# Side-chain variants of a helical minibinder against the toxin CcdB

Target, CcdB from Gammaproteobacteria: MAQFDVYRNPSSKTNKAYPFLVDVQNSVIDQLATRLVVPLTKNKTKNSLYMKNLTPEIELEGETYLFLTQQLSSIPDDVLKDCIGSLAQSRELLIDAIDFAITGL

Starting binder, 66 residues: SNLSPATAGRLFTILGTLLIRIQKVKKPKVVEAAERVASEASSAIKNGESPERIVALLNEIRRILN

Computed backbone of the complex, before any changes:
């Protein structure tokens, strides 16, 4: 697994709202039992979470999604099994969004 | 151990976000120093070392990144 690999969300409770999880973990700590992830959603009407700098739009398989930086979390790596692609071509956009969430700039 | 699973999870999240900040750093010696401390913090969390020790390592990363 590599930084910005995209996985189907395995949780039947949340995968309707958040169909995909993006692995954002830096390779320096790749050997941990957990992965740092950010969910994707198609629902652009979510209140207060939409900001261009914080929740950028990305293209995945011809569809537009929101990268929900504020919902960044750590999950067990053994639940990430269905890799469907990568957002590595958008890495600068995604890194900037995460940095904005940390710094407010 | 000294470390609950919930506290370990929070410390991994903080470490992971600091490591993302390192990816914006242009100075190789700064990156190298920060990555070395990050590896030490990762091992400390995995080994269940004291939260005080781990927080000190995380603060060292912050200091390196300024």
């Amino acid at each position: 697994m590599a930084q910005f690999d995209v996985y189907r969300n395995p949780s039947s409770k949340t995968n309707k709202a958040y169909p995909f999880l993006v692995d954002v973990q830096n390779s320096v700590i790749d050997q941990l039992a957990t992965r740092l992830v950010v969910p994707l959603t198609k629902n652009k009407t979510k209140n207060s979470l939409y900001m261009k700098n914080l929740t950028p739009e990305i293209e995945l398989e011809g569809e537009t999604y929101l990268f929900l930086t504020q919902q960044l979390s750590s999950i067990p790596d053994d639940v990430l099994k269905d890799c469907i692609g990568s957002l590595a071509q958008s890495r600068e956009l995604l890194i900037d969004a995460i940095d904005f969430a940390i710094t407010g700039l | 151990s000294n470390l609950s699973p919930a506290t370990a999870g929070r410390l991994f999240t903080i470490l992971g976000t600091l490591l993302i900040r390192i990816q914006k750093v242009k100075k190789p010696k700064v990156v190298e120093a920060a990555e070395r401390v990050a590896s030490e913090a990762s091992s400390a969390i995995k080994n269940g070392e004291s939260p005080e020790r781990i927080v000190a390592l995380l603060n060292e990363i912050r200091r390196i990144l300024n």

The site on CcdB spans a loop bearing N26, V28, I29 and L32, the strand residue L36, and a helix bearing I95, D96, I98, D99 and I102. The binder lays its first helix across this largely nonpolar surface, while its second helix meets the loop. All structures and binding effects described here are computed, not measured. Each trial starts from the best design so far, called the parent.

## Trial 1: T17L+K24R

T17L+K24R leaves computed binding about the same, and the parent is kept. Binder L17 rests on target L72 and I102, as threonine does. Binder R24 reproduces the lysine's packing and its salt bridges to target D96 and D99, suggesting that either positive side chain serves.

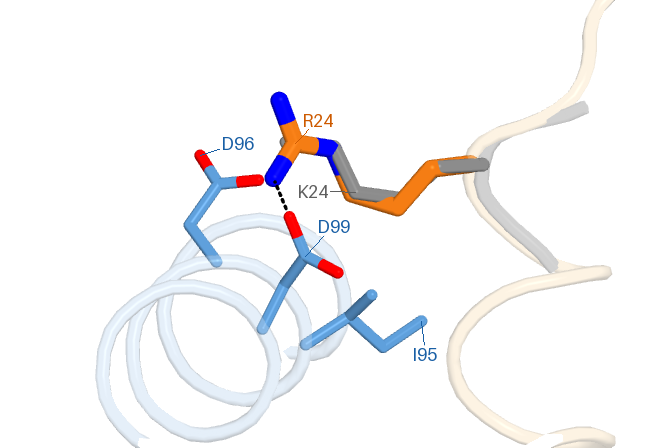
Binder change K24R beside target I95, D96 and D99, with the old side chain gray, the new one orange and target residues blue. Dashes in these pictures mark polar contacts in a single prediction; a bond that most other predictions lack is treated as absent in the text.

## Trial 2: L15Y

The predicted effect of L15Y is negative. In the parent, binder L15 only grazes target I29. The tyrosine variant cannot be placed reliably on the target, so contacts do not explain the result.

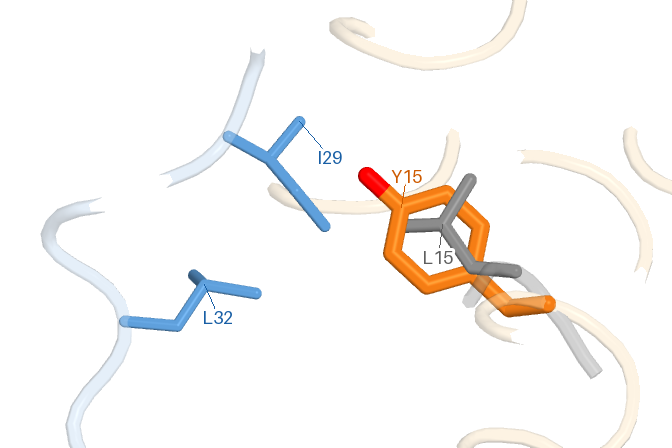
Binder change L15Y with target I29 and L32.

## Trial 3: K24N

With K24N, computed binding goes down. The parent's lysine lies against target I95 and pairs with D96 and D99. The variant's pose is uncertain, but a short, neutral asparagine cannot form those salt bridges, which probably accounts for the drop.

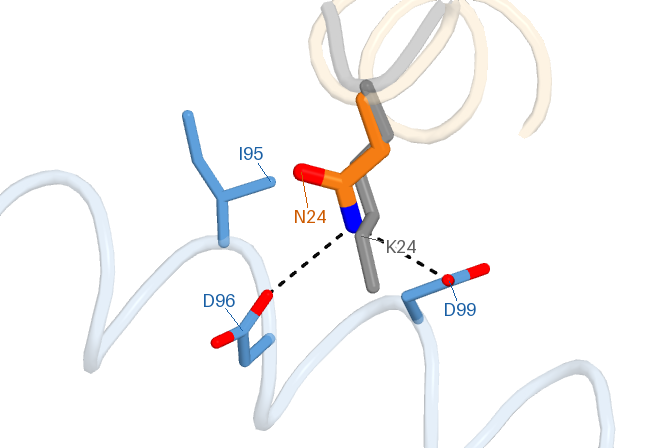
Binder change K24N with target I95, D96 and D99.

## Trial 4: L19V

L19V is far superior by the score and becomes the parent. Like leucine, the binder's valine sits against target N26, V28 and I29, with a backbone hydrogen bond to N26. A compact side chain may fit this loop more easily, although the unchanged contacts leave the large gain unexplained.

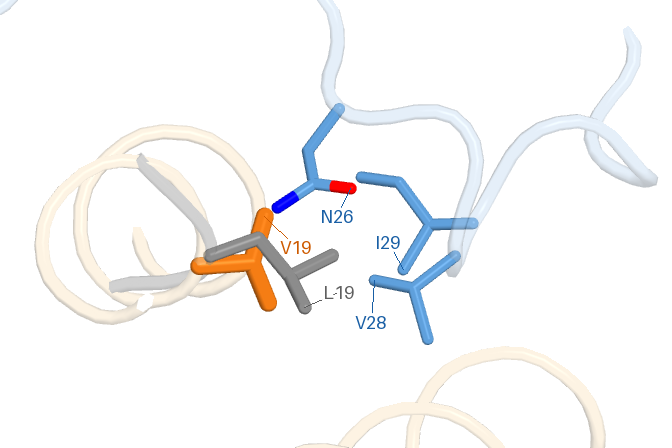
Binder change L19V with target N26, V28 and I29.

## Trial 5: L15G

L15G has a strongly negative predicted effect. Binder L15 rests on target I29 in the current parent, whereas the variant has no dependable pose. Glycine removes the nonpolar side chain and may also destabilize the first helix.

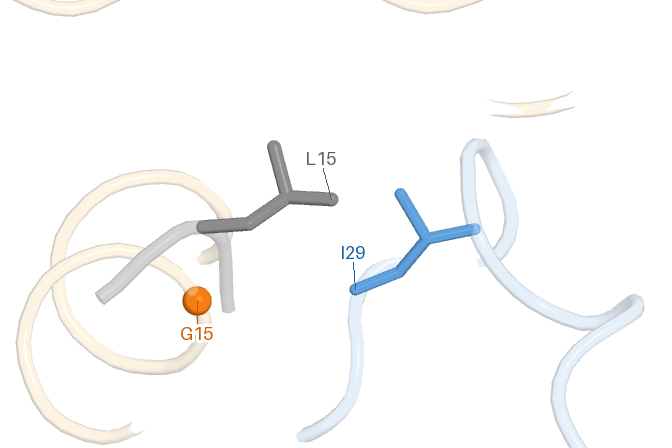
Binder change L15G, laid onto the parent's pose, with target I29.

## Trial 6: F12S

Computed binding goes up sharply with F12S, which is carried forward. Phenylalanine contacts target Q25, I29, L32, T34, R35 and S74, while serine only brushes L32, T34 and S74. On the binder's second helix, S39 gains a backbone hydrogen bond to target Q31, and S42 gains both packing and a hydrogen bond there. Binder I20 and R21 lose contact with target V24 and T103, respectively. Removing the bulky ring may let the second helix settle against the loop.

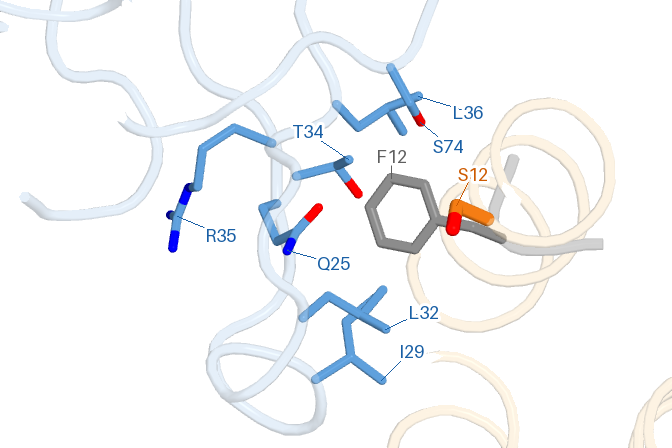
Binder change F12S with target Q25, I29, L32, T34, R35, L36 and S74.

## Trial 7: R21F

R21F is inferior to the parent by the score. The binder's arginine lies against target I102, while phenylalanine meets D99 and T103 instead. A nonpolar ring is plausibly a poorer neighbor for the acidic D99 than a flexible, positive side chain.

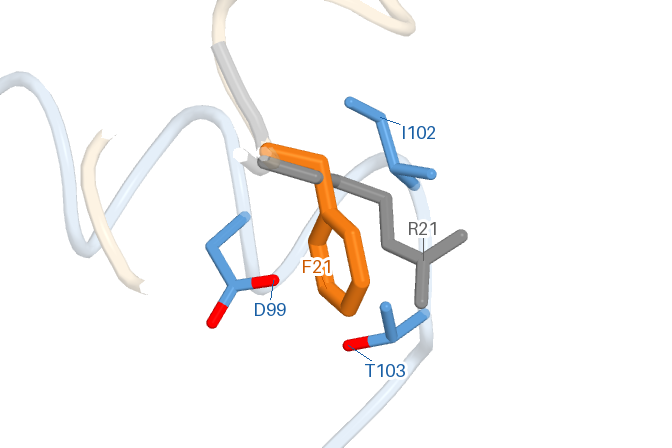
Binder change R21F with target D99, I102 and T103.

## Trial 8: I20L

For I20L, the predicted effect is strongly negative. Leucine keeps the contact with target I98 and adds V24, and binder K46 reaches target Q31. However, binder T17 and Q23 lose their packing against target L72 and N26, respectively, and binder S39 loses its backbone hydrogen bond to Q31. The altered branching may shift how the whole binder sits.

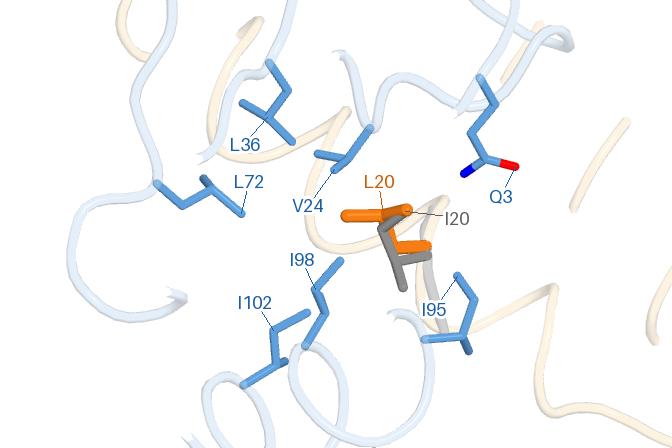
Binder change I20L with target Q3, V24, L36, L72, I95, I98 and I102.

## Trial 9: S12A+L15R

S12A+L15R sends computed binding far down. In the parent, S12 lightly touches the target and L15 covers target I29; the variant yields no trustworthy pose. A charge beside I29 may be unfavorable, but the two changes cannot be separated.

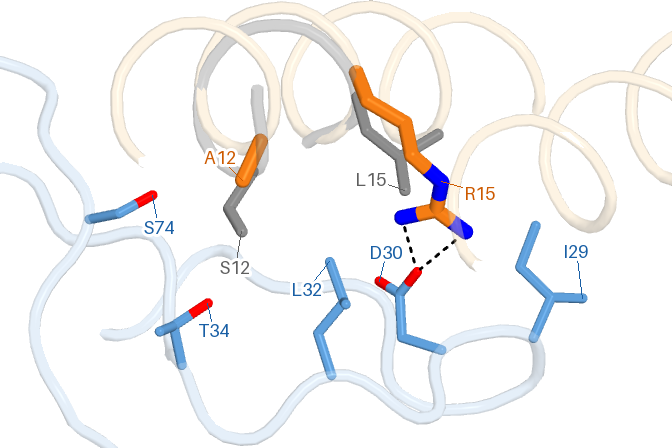
Binder changes S12A+L15R with target I29, D30, L32, T34 and S74.

## Trial 10: G9I+S42A

The predicted effect of G9I+S42A is positive, and both changes pass into the parent. Binder G9 has no steady target contact, and I9 just reaches target S74. Binder A42 retains the packing against target I29, Q31 and L32 but gives up the serine's hydrogen bond to Q31. Both replacements generally favor a helix more than the originals do, which may help, though neither can be credited alone.

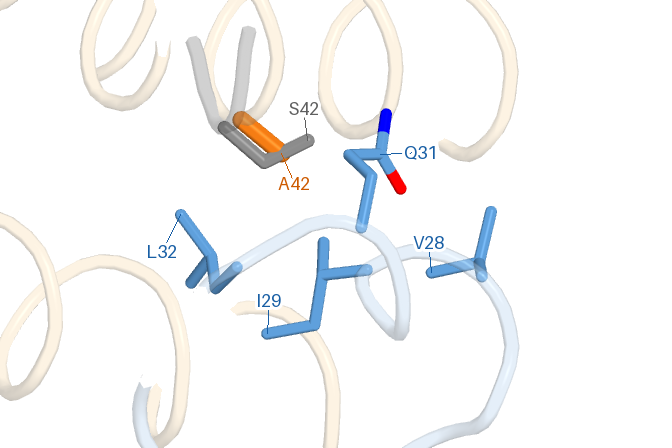
Binder change S42A with target V28, I29, Q31 and L32.

## Trial 11: Q23Y+S39E

By the score, Q23Y+S39E is far inferior. Binder Y23 still touches target I95 but lacks the glutamine's hydrogen bond to Q3 and its contact with N26. Binder E39 meets target V28 and keeps the backbone hydrogen bond to Q31, while the other bonds to Q31 from binder positions 39 and 43 disappear. The lost polar contacts or the added negative charge could be responsible.

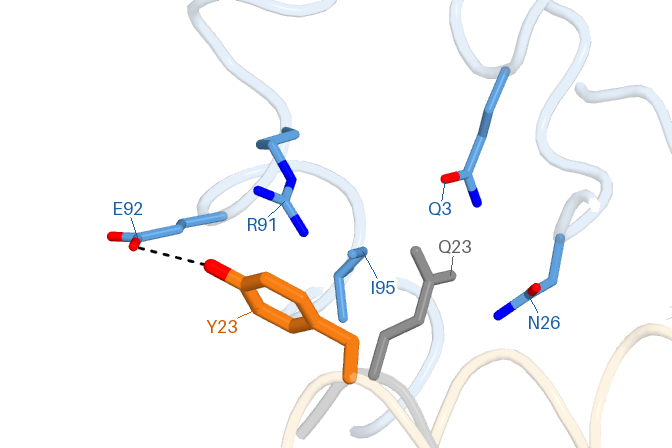
Binder change Q23Y with target Q3, N26, R91, E92 and I95.

## Trial 12: G16M+E35L

Computed binding goes down steeply with G16M+E35L. The parent's G16 skims target I29 and L36, and its E35 leans on target V28. No reliable placement emerges for the variant. Methionine may lack room where the helix passes close to the target, but E35L could also contribute.

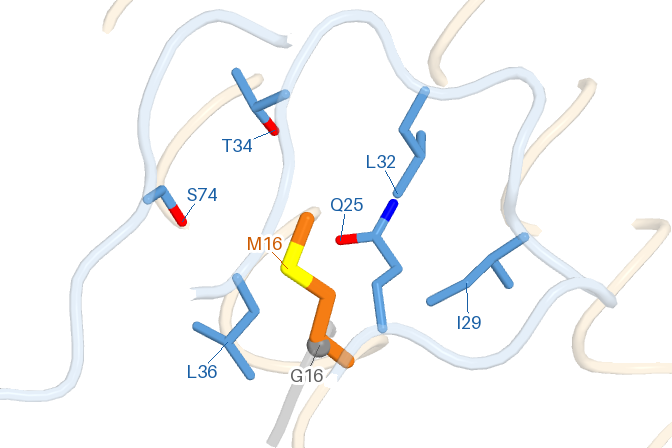
Binder change G16M with target Q25, I29, L32, T34, L36 and S74.

## Trial 13: A42L

A42L has a large negative effect on predicted binding. Leucine touches the same target residues as alanine, I29, Q31 and L32, and binder I20 gains contact with target V24. Yet Q31 loses both the backbone hydrogen bond with binder S39 and the bond with binder S43. The larger side chain probably wedges the second helix away from the loop.

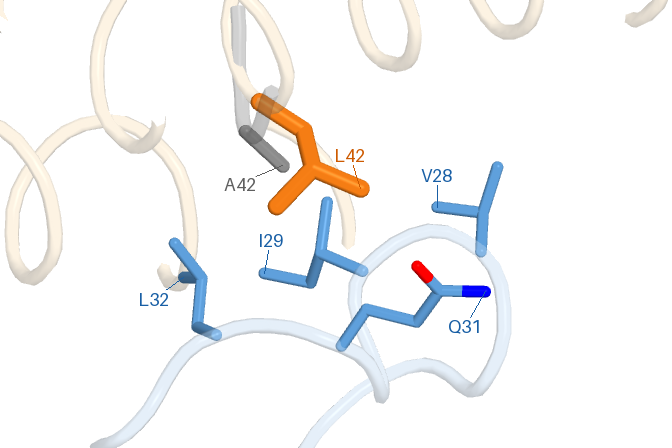
Binder change A42L with target V28, I29, Q31 and L32.

## Trial 14: V19H+I20L

V19H+I20L is far inferior to the parent by the score. The parent's V19 sits against target N26, V28 and I29, and its I20 against target I98, but the variant's arrangement is unresolved. Histidine may be too large or polar for the loop, although I20L is already unfavorable alone in trial 8.

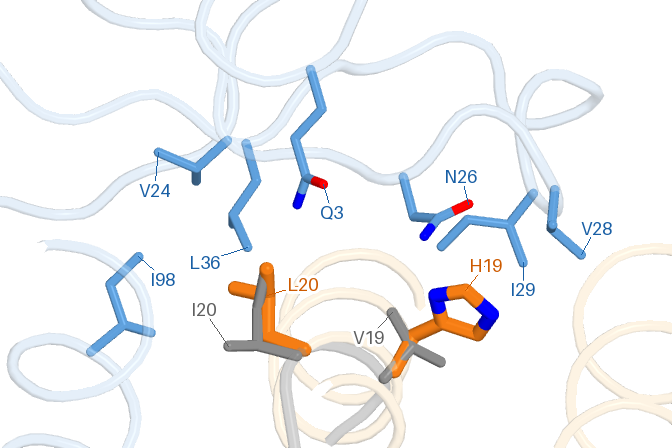
Binder changes V19H+I20L with target Q3, V24, N26, V28, I29, L36 and I98.

## Trial 15: I20L

Applied alone to the current parent, I20L brings computed binding down. Leucine again contacts target V24 as well as I98. At target N26, binder Q23 trades packing for a hydrogen bond, and binder V19 loses its backbone hydrogen bond. As in trial 8, leucine seems to gain its extra contact at the expense of neighboring interactions.

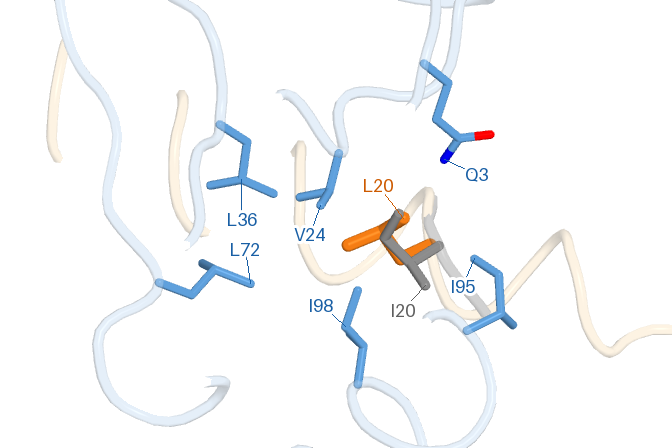
Binder change I20L with target Q3, V24, L36, L72, I95 and I98.

## Trial 16: L15F+K46T

For L15F+K46T, the predicted effect is negative. Binder F15 adds target L32 to the existing I29 contact, and binder position 46 stays marginal, with threonine grazing Q31 and L32. Binder I20 gains target V24, but binder S39 loses its backbone hydrogen bond to Q31. The ring may crowd the loop, consistent with L15Y, though its effect is not isolated.

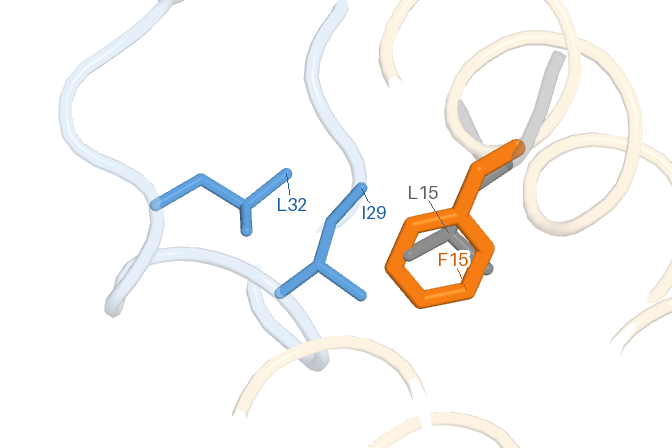
Binder change L15F with target I29 and L32.

## Trial 17: S39K

S39K is essentially neutral by the score, so the parent stands. Lysine meets target V28 and preserves the backbone hydrogen bond to Q31, while the other bonds to Q31 from binder positions 39 and 43 are lost. Trial 11 shares these losses, so its decline more likely reflects the tyrosine or the glutamate's charge.

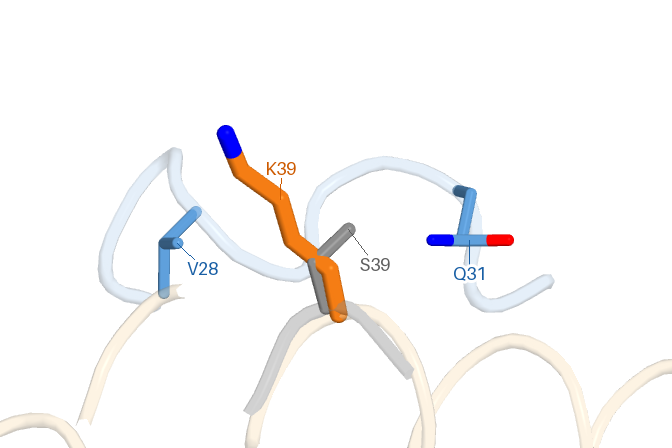
Binder change S39K with target V28 and Q31.

## Final design

The best design is the variant from trial 10, which carries G9I+F12S+L19V+S42A. It is far superior to the start by the score, and its interface is predicted with confidence.

Final binder: SNLSPATAIRLSTILGTLVIRIQKVKKPKVVEAAERVASEAASAIKNGESPERIVALLNEIRRILN

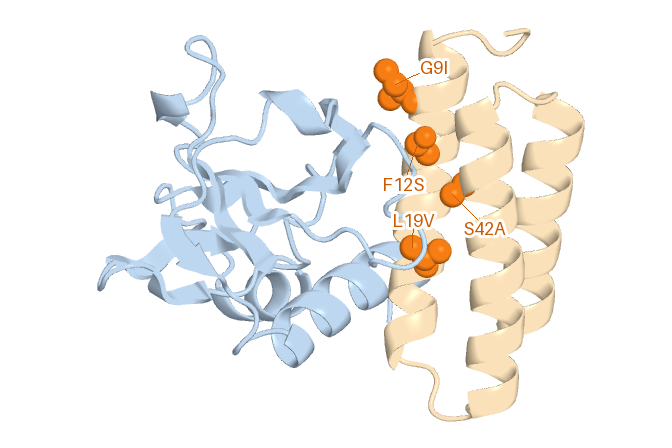
The final complex, with the target pale blue, the binder pale orange and side chains that differ from the start as orange spheres.

## What the predictions favor against CcdB

The binder's first helix carries most of the interface. The predictions favor aliphatic side chains of particular shapes there: leucine at 15 against target I29, valine at 19 against N26, V28 and I29, and isoleucine at 20 against I98. Near target D96 and D99 they favor positive charge, with arginine at binder position 21 and lysine or arginine at 24. Binder T13 and Q23 supply hydrogen bonds to target S74 and Q3, respectively, and binder position 17 appears to accept threonine or leucine against target L72 and I102.

Around target Q31 and L32, small side chains are preferred: serine over phenylalanine at binder position 12, and alanine over leucine at 42. Binder position 39 accepts serine or lysine, both of which keep the backbone hydrogen bond to Q31. Retaining binder G16 and Q23 is prudent, though each is replaced only alongside another change.

The predictions argue against bulk at binder positions 12 and 42, glycine or aromatic rings at 15, leucine at 19 or 20, and loss of the positive charge at 21 or 24. On this surface, a side chain that touches more of the target can still lower computed binding, apparently by disturbing how the two helices sit.